# Side-chain replacements in a minibinder against CmtR

CmtR is a metal-sensing transcriptional regulator of the helix-turn-helix type. Its site for this 78-residue minibinder spanned a largely polar helical surface and neighbouring strands joined by a loop.

Target sequence: MLTCETRETALARLGRALADPTRCRILVALLDGPGYPARLAEQLELTRSNVSNHLSCLRGCGLVVATYQGRQVRYELADAHLRRALGELLDVVLAVEPAVECVDE

Starting binder: MSKKFFNKAIEKAIKYLGNPDKEYEGMYAEAKKLSKEERAEIAKEVDIEDIDDFDDDGEDLMEILKVLGQDEIREKNQ

Modelled complex:
Amino acid sequence: MLTCETRETALARLGRALADPTRCRILVALLDGPGYPARLAEQLELTRSNVSNHLSCLRGCGLVVATYQGRQVRYELADAHLRRALGELLDVVLAVEPAVECVDE
Amino acid sequence: MSKKFFNKAIEKAIKYLGNPDKEYEGMYAEAKKLSKEERAEIAKEVDIEDIDDFDDDGEDLMEILKVLGQDEIREKNQ
Repeated sequence: MLTCETRETALARLGRALADPTRCRILVALLDGPGYPARLAEQLELTRSNVSNHLSCLRGCGLVVATYQGRQVRYELADAHLRRALGELLDVVLAVEPAVECVDE
Repeated sequence: MSKKFFNKAIEKAIKYLGNPDKEYEGMYAEAKKLSKEERAEIAKEVDIEDIDDFDDDGEDLMEILKVLGQDEIREKNQ
């Protein structure tokens, strides 16, 4: 039986994935289209190791998918709904000036 | 054709996937150790034309092994 995940726990899982600034930079880069580890590392000025580890985490969390393209692994956002949702979230948060810092209670 | 070498490479990749401190370094080292025959079997499984034509010193192969290992773990968990 697959794990029963509520909407609340699924949303929290997404939030944990987004809490890392480097993973966010990778996700934003993937909004523009598929990415490759070497190219993402160059574009974001990150090490290949750092990018590869974050992509592994994002794939494990279900936010990106990987396909083989020639000699390289091609990564892209898991589906169009995620791409659209991230775009909408960015439109909202960039339009709002933060009043206070978000903290766990 | 035997998948014996392919399965062995995947078992090695799985060994590192649960260890974030060693995942990249360990998998990179294993990718560099693969024989020509093992690399050819991996290339056939993922439909790559010529695995000897990698652009880096095994980093692309390491990434392929990582994805294959993740897929194997996911498949076993079904």

On the target, Arg48, Ser52, Asn53, Ser56 and Arg59 lined the helical surface. The strands presented Ala66, Tyr68, Val73 and Tyr75, and the loop Gly70 and Arg71. All structures and effects on binding described here were computed, not measured. Each round modified the parent sequence, meaning the best design up to that point.

## 1. E63H/V67R

E63H/V67R was predicted to be strongly deleterious. In the binder's fifth helix, Glu63 had hydrogen-bonded to target Ser52 and Tyr75, while Val67 lay against target Ala66, Tyr68 and Val73. The variant could not be placed reliably; plausibly, histidine disrupted the bonds or arginine suited the hydrophobic patch poorly.

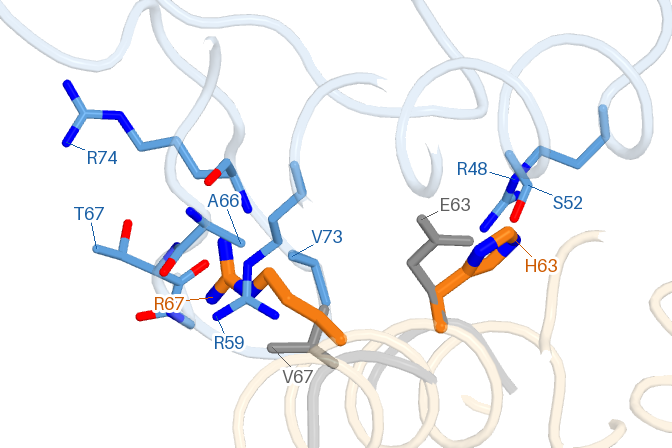
E63H/V67R overlaid on the parent pose, with old side chains gray, new ones orange and target residues, including Ser52, Tyr68 and Val73, blue. Only one of the repeated predictions is pictured each time, with dashes for its possible hydrogen bonds; some don't hold up in repeat predictions, and the text doesn't count them.

## 2. E23S/V46Y

E23S/V46Y was predicted to be neutral. In the binder's second helix, serine lost Glu23's hydrogen bond to target Ser56. In the third, tyrosine only grazed target Tyr68, where Val46 had packed. Binder Ile48 moved from the target loop onto Tyr68, perhaps compensating. The parent sequence was retained.

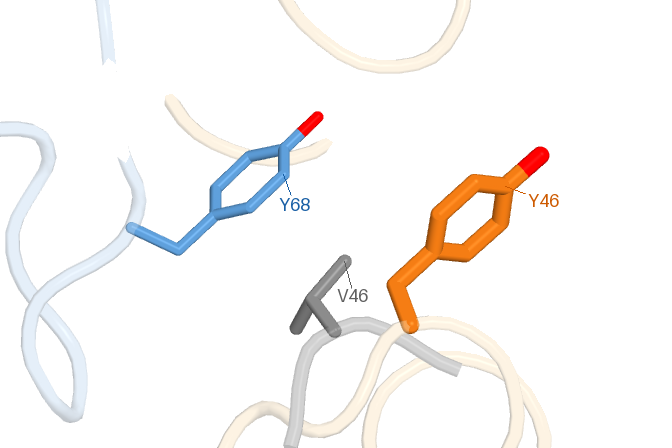
V46Y beside target Tyr68.

## 3. Y24E/D50A/D60T

Predicted affinity fell with Y24E/D50A/D60T. Binder Tyr24 had covered target Arg48, Ser49 and Ser52, and binder Asp60 had formed a salt bridge with Arg48; the binder's loop residue Asp50 had no lasting contact. No dependable pose emerged, so lost packing or charge pairing remained only a likely cause.

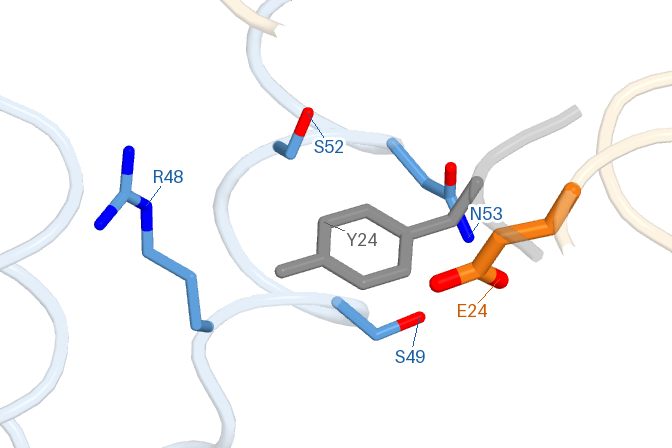
Y24E overlaid on the parent pose, near target Arg48, Ser49 and Ser52.

## 4. D53Q/Q70T/R74Q

D53Q/Q70T/R74Q was expected to be a much weaker binder. Binder Asp53 had made a backbone hydrogen bond with target Arg71. Binder Gln70 had bonded to target Ser56 and Arg59, and binder Arg74 sat near Arg59's like charge. The new geometry was uncertain, but threonine may have been too short to replace glutamine's bonds.

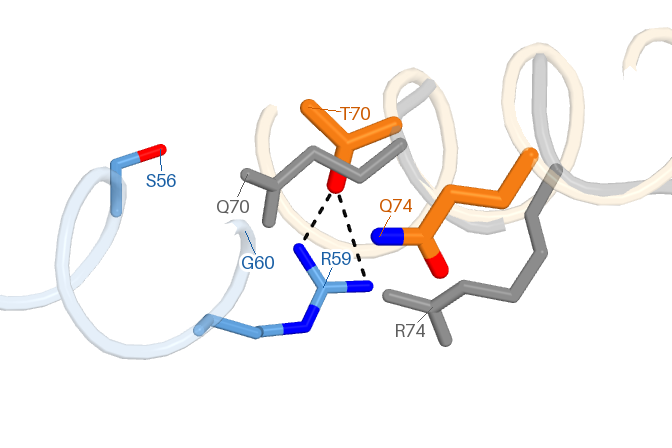
Q70T/R74Q near target Ser56 and Arg59.

## 5. I48V/K66D/Q70S

I48V/K66D/Q70S was predicted to be deleterious. The binder's Ile48 had rested on the target loop, its Lys66 had bonded to target Ser52, and its Gln70 to target Ser56 and Arg59. Shortening all three may have put these partners out of reach, although no trustworthy pose showed this.

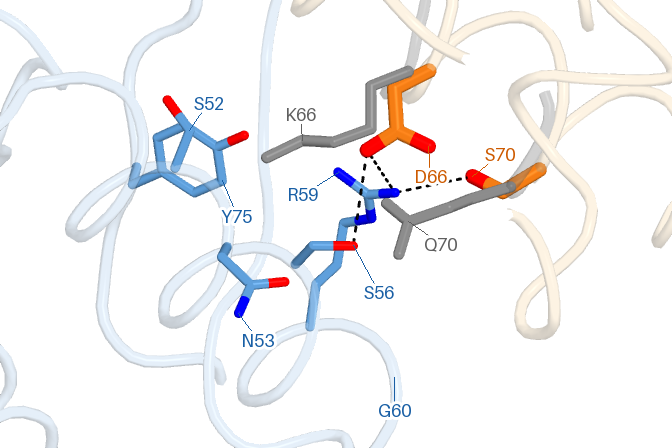
K66D/Q70S near target Ser52, Ser56 and Arg59.

## 6. E59Y/K66F/Q70Y

With E59Y/K66F/Q70Y, predicted affinity fell. Aromatic rings replaced binder Glu59, which had paired with target Arg48, and both hydrogen-bonding residues from the previous round. The variant's placement was unresolved, but bulky, uncharged rings probably matched this polar surface poorly.

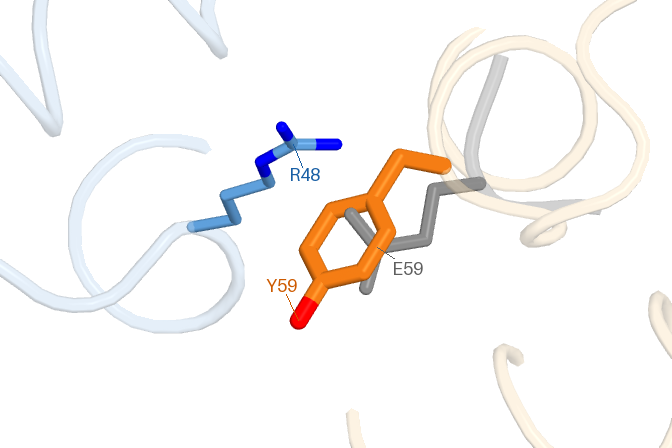
E59Y beside target Arg48.

## 7. E63I/V67E

E63I/V67E was predicted to be strongly deleterious. Isoleucine could not supply binder Glu63's side-chain hydrogen bonds, and glutamate put a charge where binder Val67 had met the hydrophobic strands. As in round 1, no reliable complex resulted, and the two positions' contributions could not be separated.

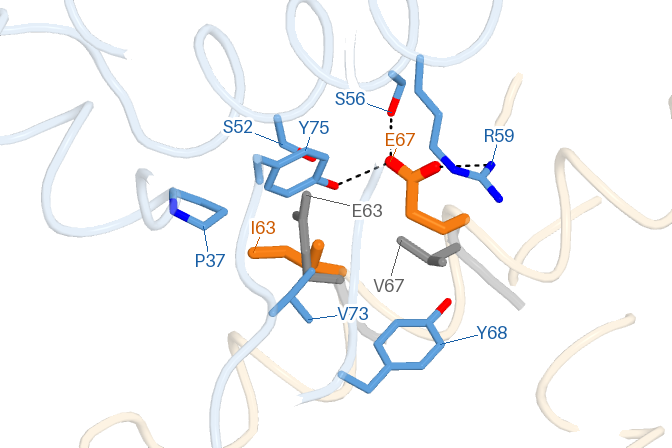
E63I/V67E near target Ser52, Tyr68, Val73 and Tyr75.

## 8. I48V/E59D/K66R

Predicted affinity held about level with I48V/E59D/K66R. Binder Val48 touched target Gly70 but no longer Arg71, and binder Asp59 lay against target Arg48 without the salt bridge. Binder Arg66 kept lysine's bonds to target Ser52 and also reached Asn53, suggesting that either long, positive donor could serve. The parent sequence stood.

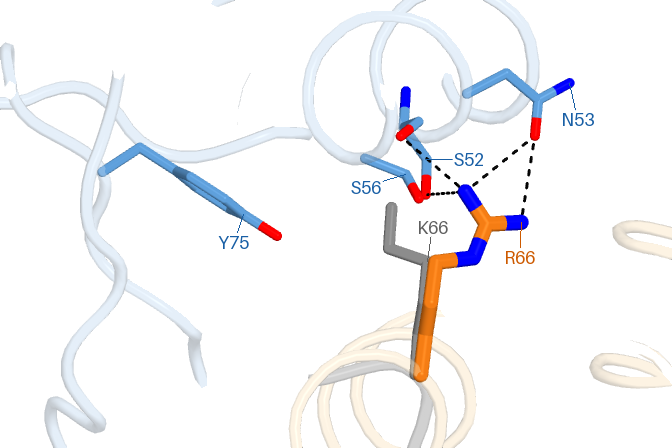
K66R near target Ser52, Asn53 and Ser56.

## 9. V46L/K66Y/Q70F

V46L/K66Y/Q70F was expected to be a weaker binder. Leucine enlarged the residue facing target Tyr68, while rings again replaced binder Lys66 and Gln70. Loss of their bonds to the target helix was a reasonable explanation, though the binding mode was unclear.

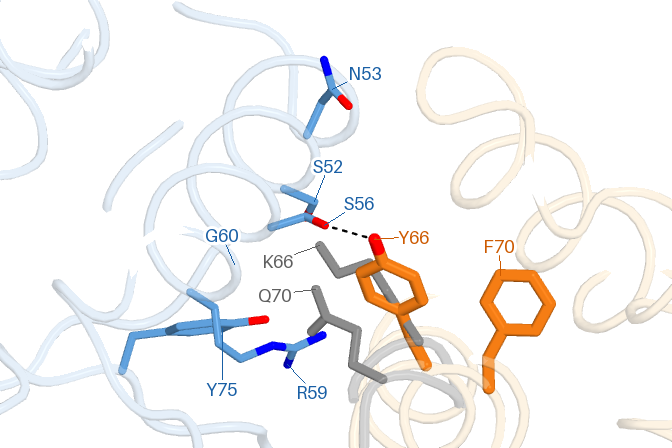
K66Y/Q70F near target Ser52, Ser56 and Arg59.

## 10. E23Q/Q70E

Predicted affinity rose with E23Q/Q70E, which became the parent sequence. Binder Gln23 bonded to target Asn53 as well as Ser56. Binder Glu70 still bonded to Ser56 and turned glutamine's hydrogen bond with target Arg59 into a salt bridge. Binder Lys66 also gained bonds to target Ser56 and Tyr75. Charge pairing, the richer polar network or both may have helped.

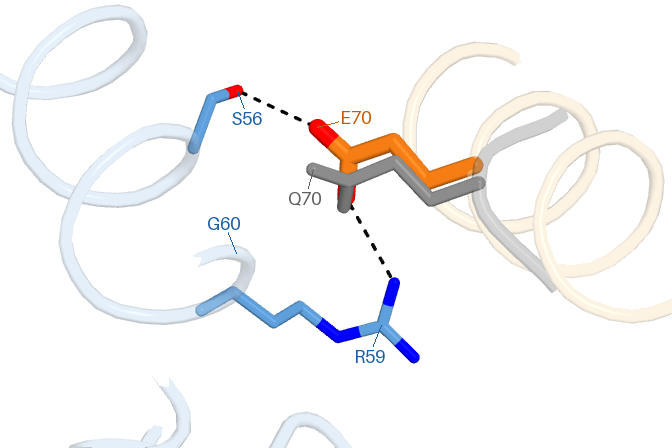
Q70E near target Ser56 and Arg59.

## 11. Q23S/K66E

Q23S/K66E was predicted to be deleterious. Binder Ser23 lost glutamine's bonds and merely brushed target Asn53. Binder Glu66 paired with target Arg59 but gave up lysine's bonds to target Ser52, Ser56 and Tyr75, and packing shifted elsewhere. The new salt bridge apparently did not repay these losses.

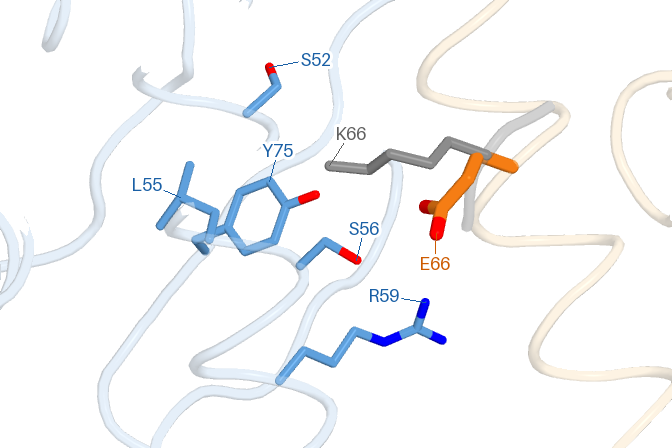
K66E near target Ser52, Ser56, Arg59 and Tyr75.

## 12. E59D/M62Q/I73L

E59D/M62Q/I73L was predicted to be beneficial and was carried forward. In the binder's fifth helix, Asp59 this time kept the salt bridge to target Arg48, Gln62 skimmed target Ser52 as methionine had, and position 73 still lacked a steady partner. Binder Lys66 gained packing against target Ser56, but the contacts did not clearly explain the improvement.

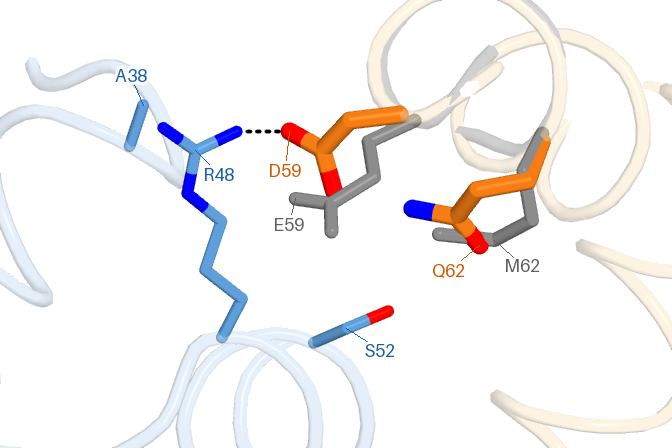
E59D/M62Q near target Ala38, Arg48 and Ser52.

## 13. F5N/D53E/E70Q

Predicted affinity fell with F5N/D53E/E70Q. Position 5, in the binder's first helix, had no steady contact either way. Binder Glu53 kept the backbone bond with target Arg71 but lost its packing. Binder Gln70 exchanged the salt bridge to target Arg59 for a hydrogen bond, supporting, without isolating, a preference for glutamate there.

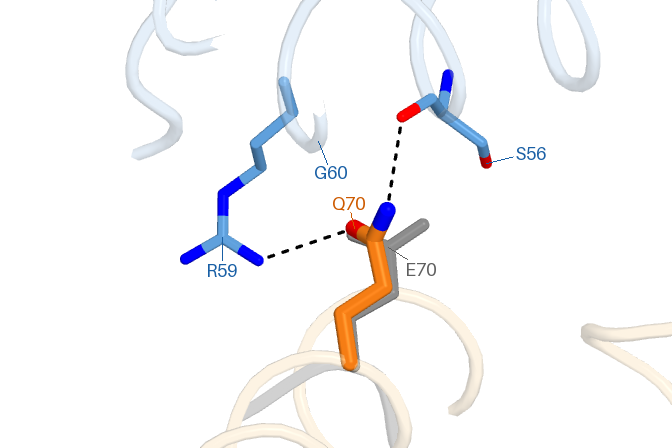
E70Q near target Ser56 and Arg59.

## 14. P20K/Y24F/E63D

P20K/Y24F/E63D was expected to be a much weaker binder. The binder's loop residue Pro20 had made a backbone bond with target Asn53. The other replacements removed the hydroxyl from binder Tyr24 and shortened binder Glu63. No convincing pose was found; the loop may have loosened, or aspartate may have fallen short of target Ser52 and Tyr75.

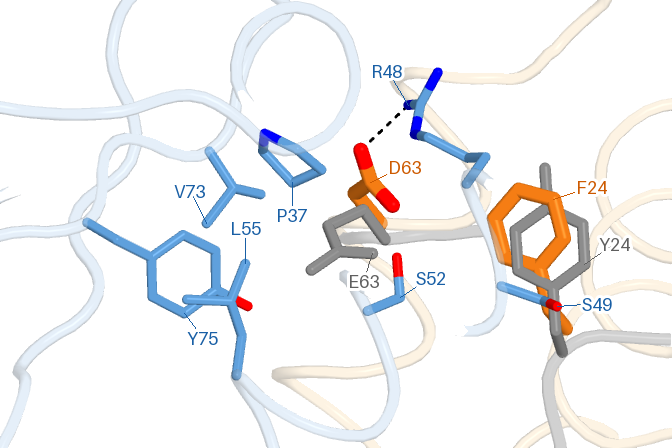
Y24F/E63D near target Arg48, Ser52 and Tyr75.

## 15. V46I/I64V/E72R

V46I/I64V/E72R was expected to be a stronger binder and became the parent sequence. Binder Ile46 kept the contact with target Tyr68, while binder Val64 packed against target Tyr68 and Val73 instead of Tyr68 and Arg71. Binder position 72 still had no steady partner, and binder Gln62 gained a bond to target Ser52. A better fit against the strands was one possible cause.

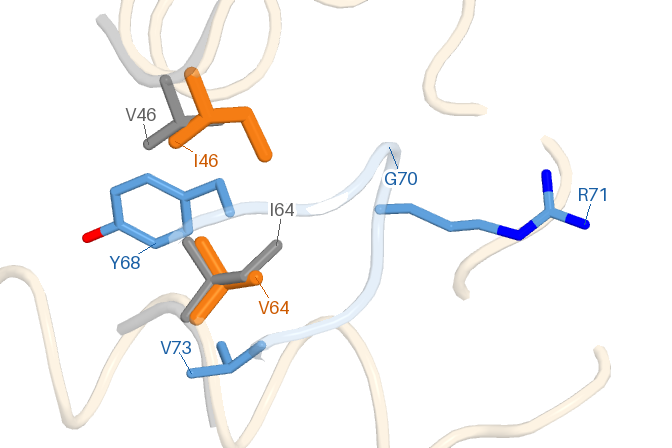
V46I/I64V near target Tyr68, Arg71 and Val73.

## 16. I48V/V64I/K66R

I48V/V64I/K66R was predicted to be neutral and was not adopted. Binder Val48 lost contact with target Arg71, binder Ile64 returned from target Val73 to Arg71, and binder Arg66 preserved lysine's hydrogen bonds. This tolerance cautioned against crediting I64V alone for the previous gain.

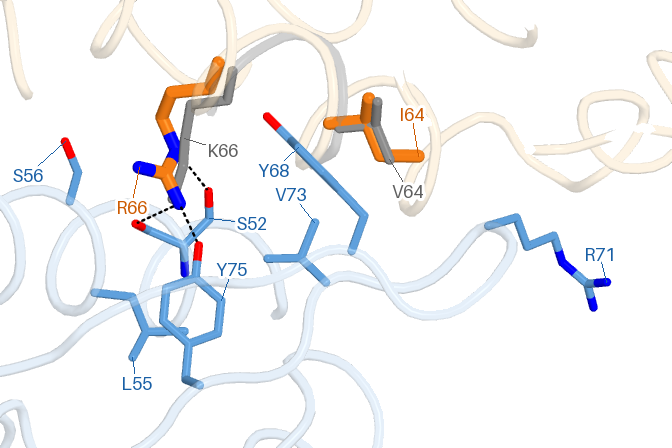
V64I/K66R near target Ser52, Ser56, Tyr68 and Arg71.

## What the predictions favored

The best design came from round 15, carried E23Q/V46I/E59D/M62Q/I64V/Q70E/E72R/I73L, and was predicted to bind far better than the start.

Final binder: MSKKFFNKAIEKAIKYLGNPDKQYEGMYAEAKKLSKEERAEIAKEIDIEDIDDFDDDGDDLQEVLKVLGEDRLREKNQ

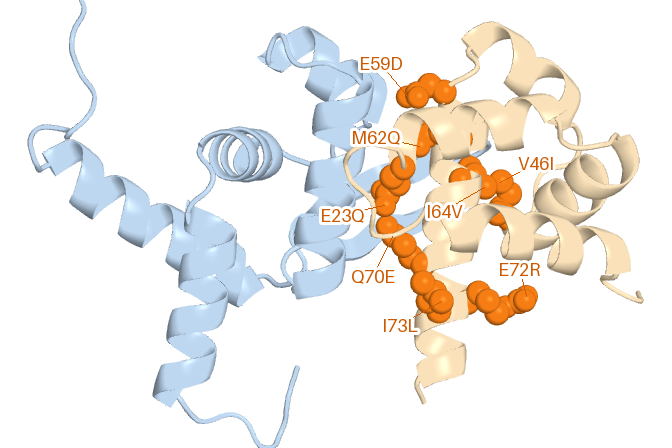
The final complex, with the target pale blue, the binder pale orange and side chains differing from the start as orange spheres.

The binder's fifth helix carried most of the modelled interface. Because replacements came in groups, each positional preference remained an inference. The predictions favored acids facing the target's arginines: binder Asp59 (or glutamate) at Arg48, Asp60 at Arg71, and Glu70 and Asp71 at Arg59. They also favored a hydrogen-bond network, with binder Glu63 and Lys66 (or arginine) engaging target Ser52 and Tyr75, and binder Gln23 reaching target Asn53 and Ser56. Aliphatic residues at binder positions 46, 64, 67 and 68 covered target Tyr68, while binder Tyr24 lay along the target helix.

The predictions argued against replacing binder Glu63, putting a charge at 67, or placing acids or aromatics at 66 and short polar or aromatic residues at 70.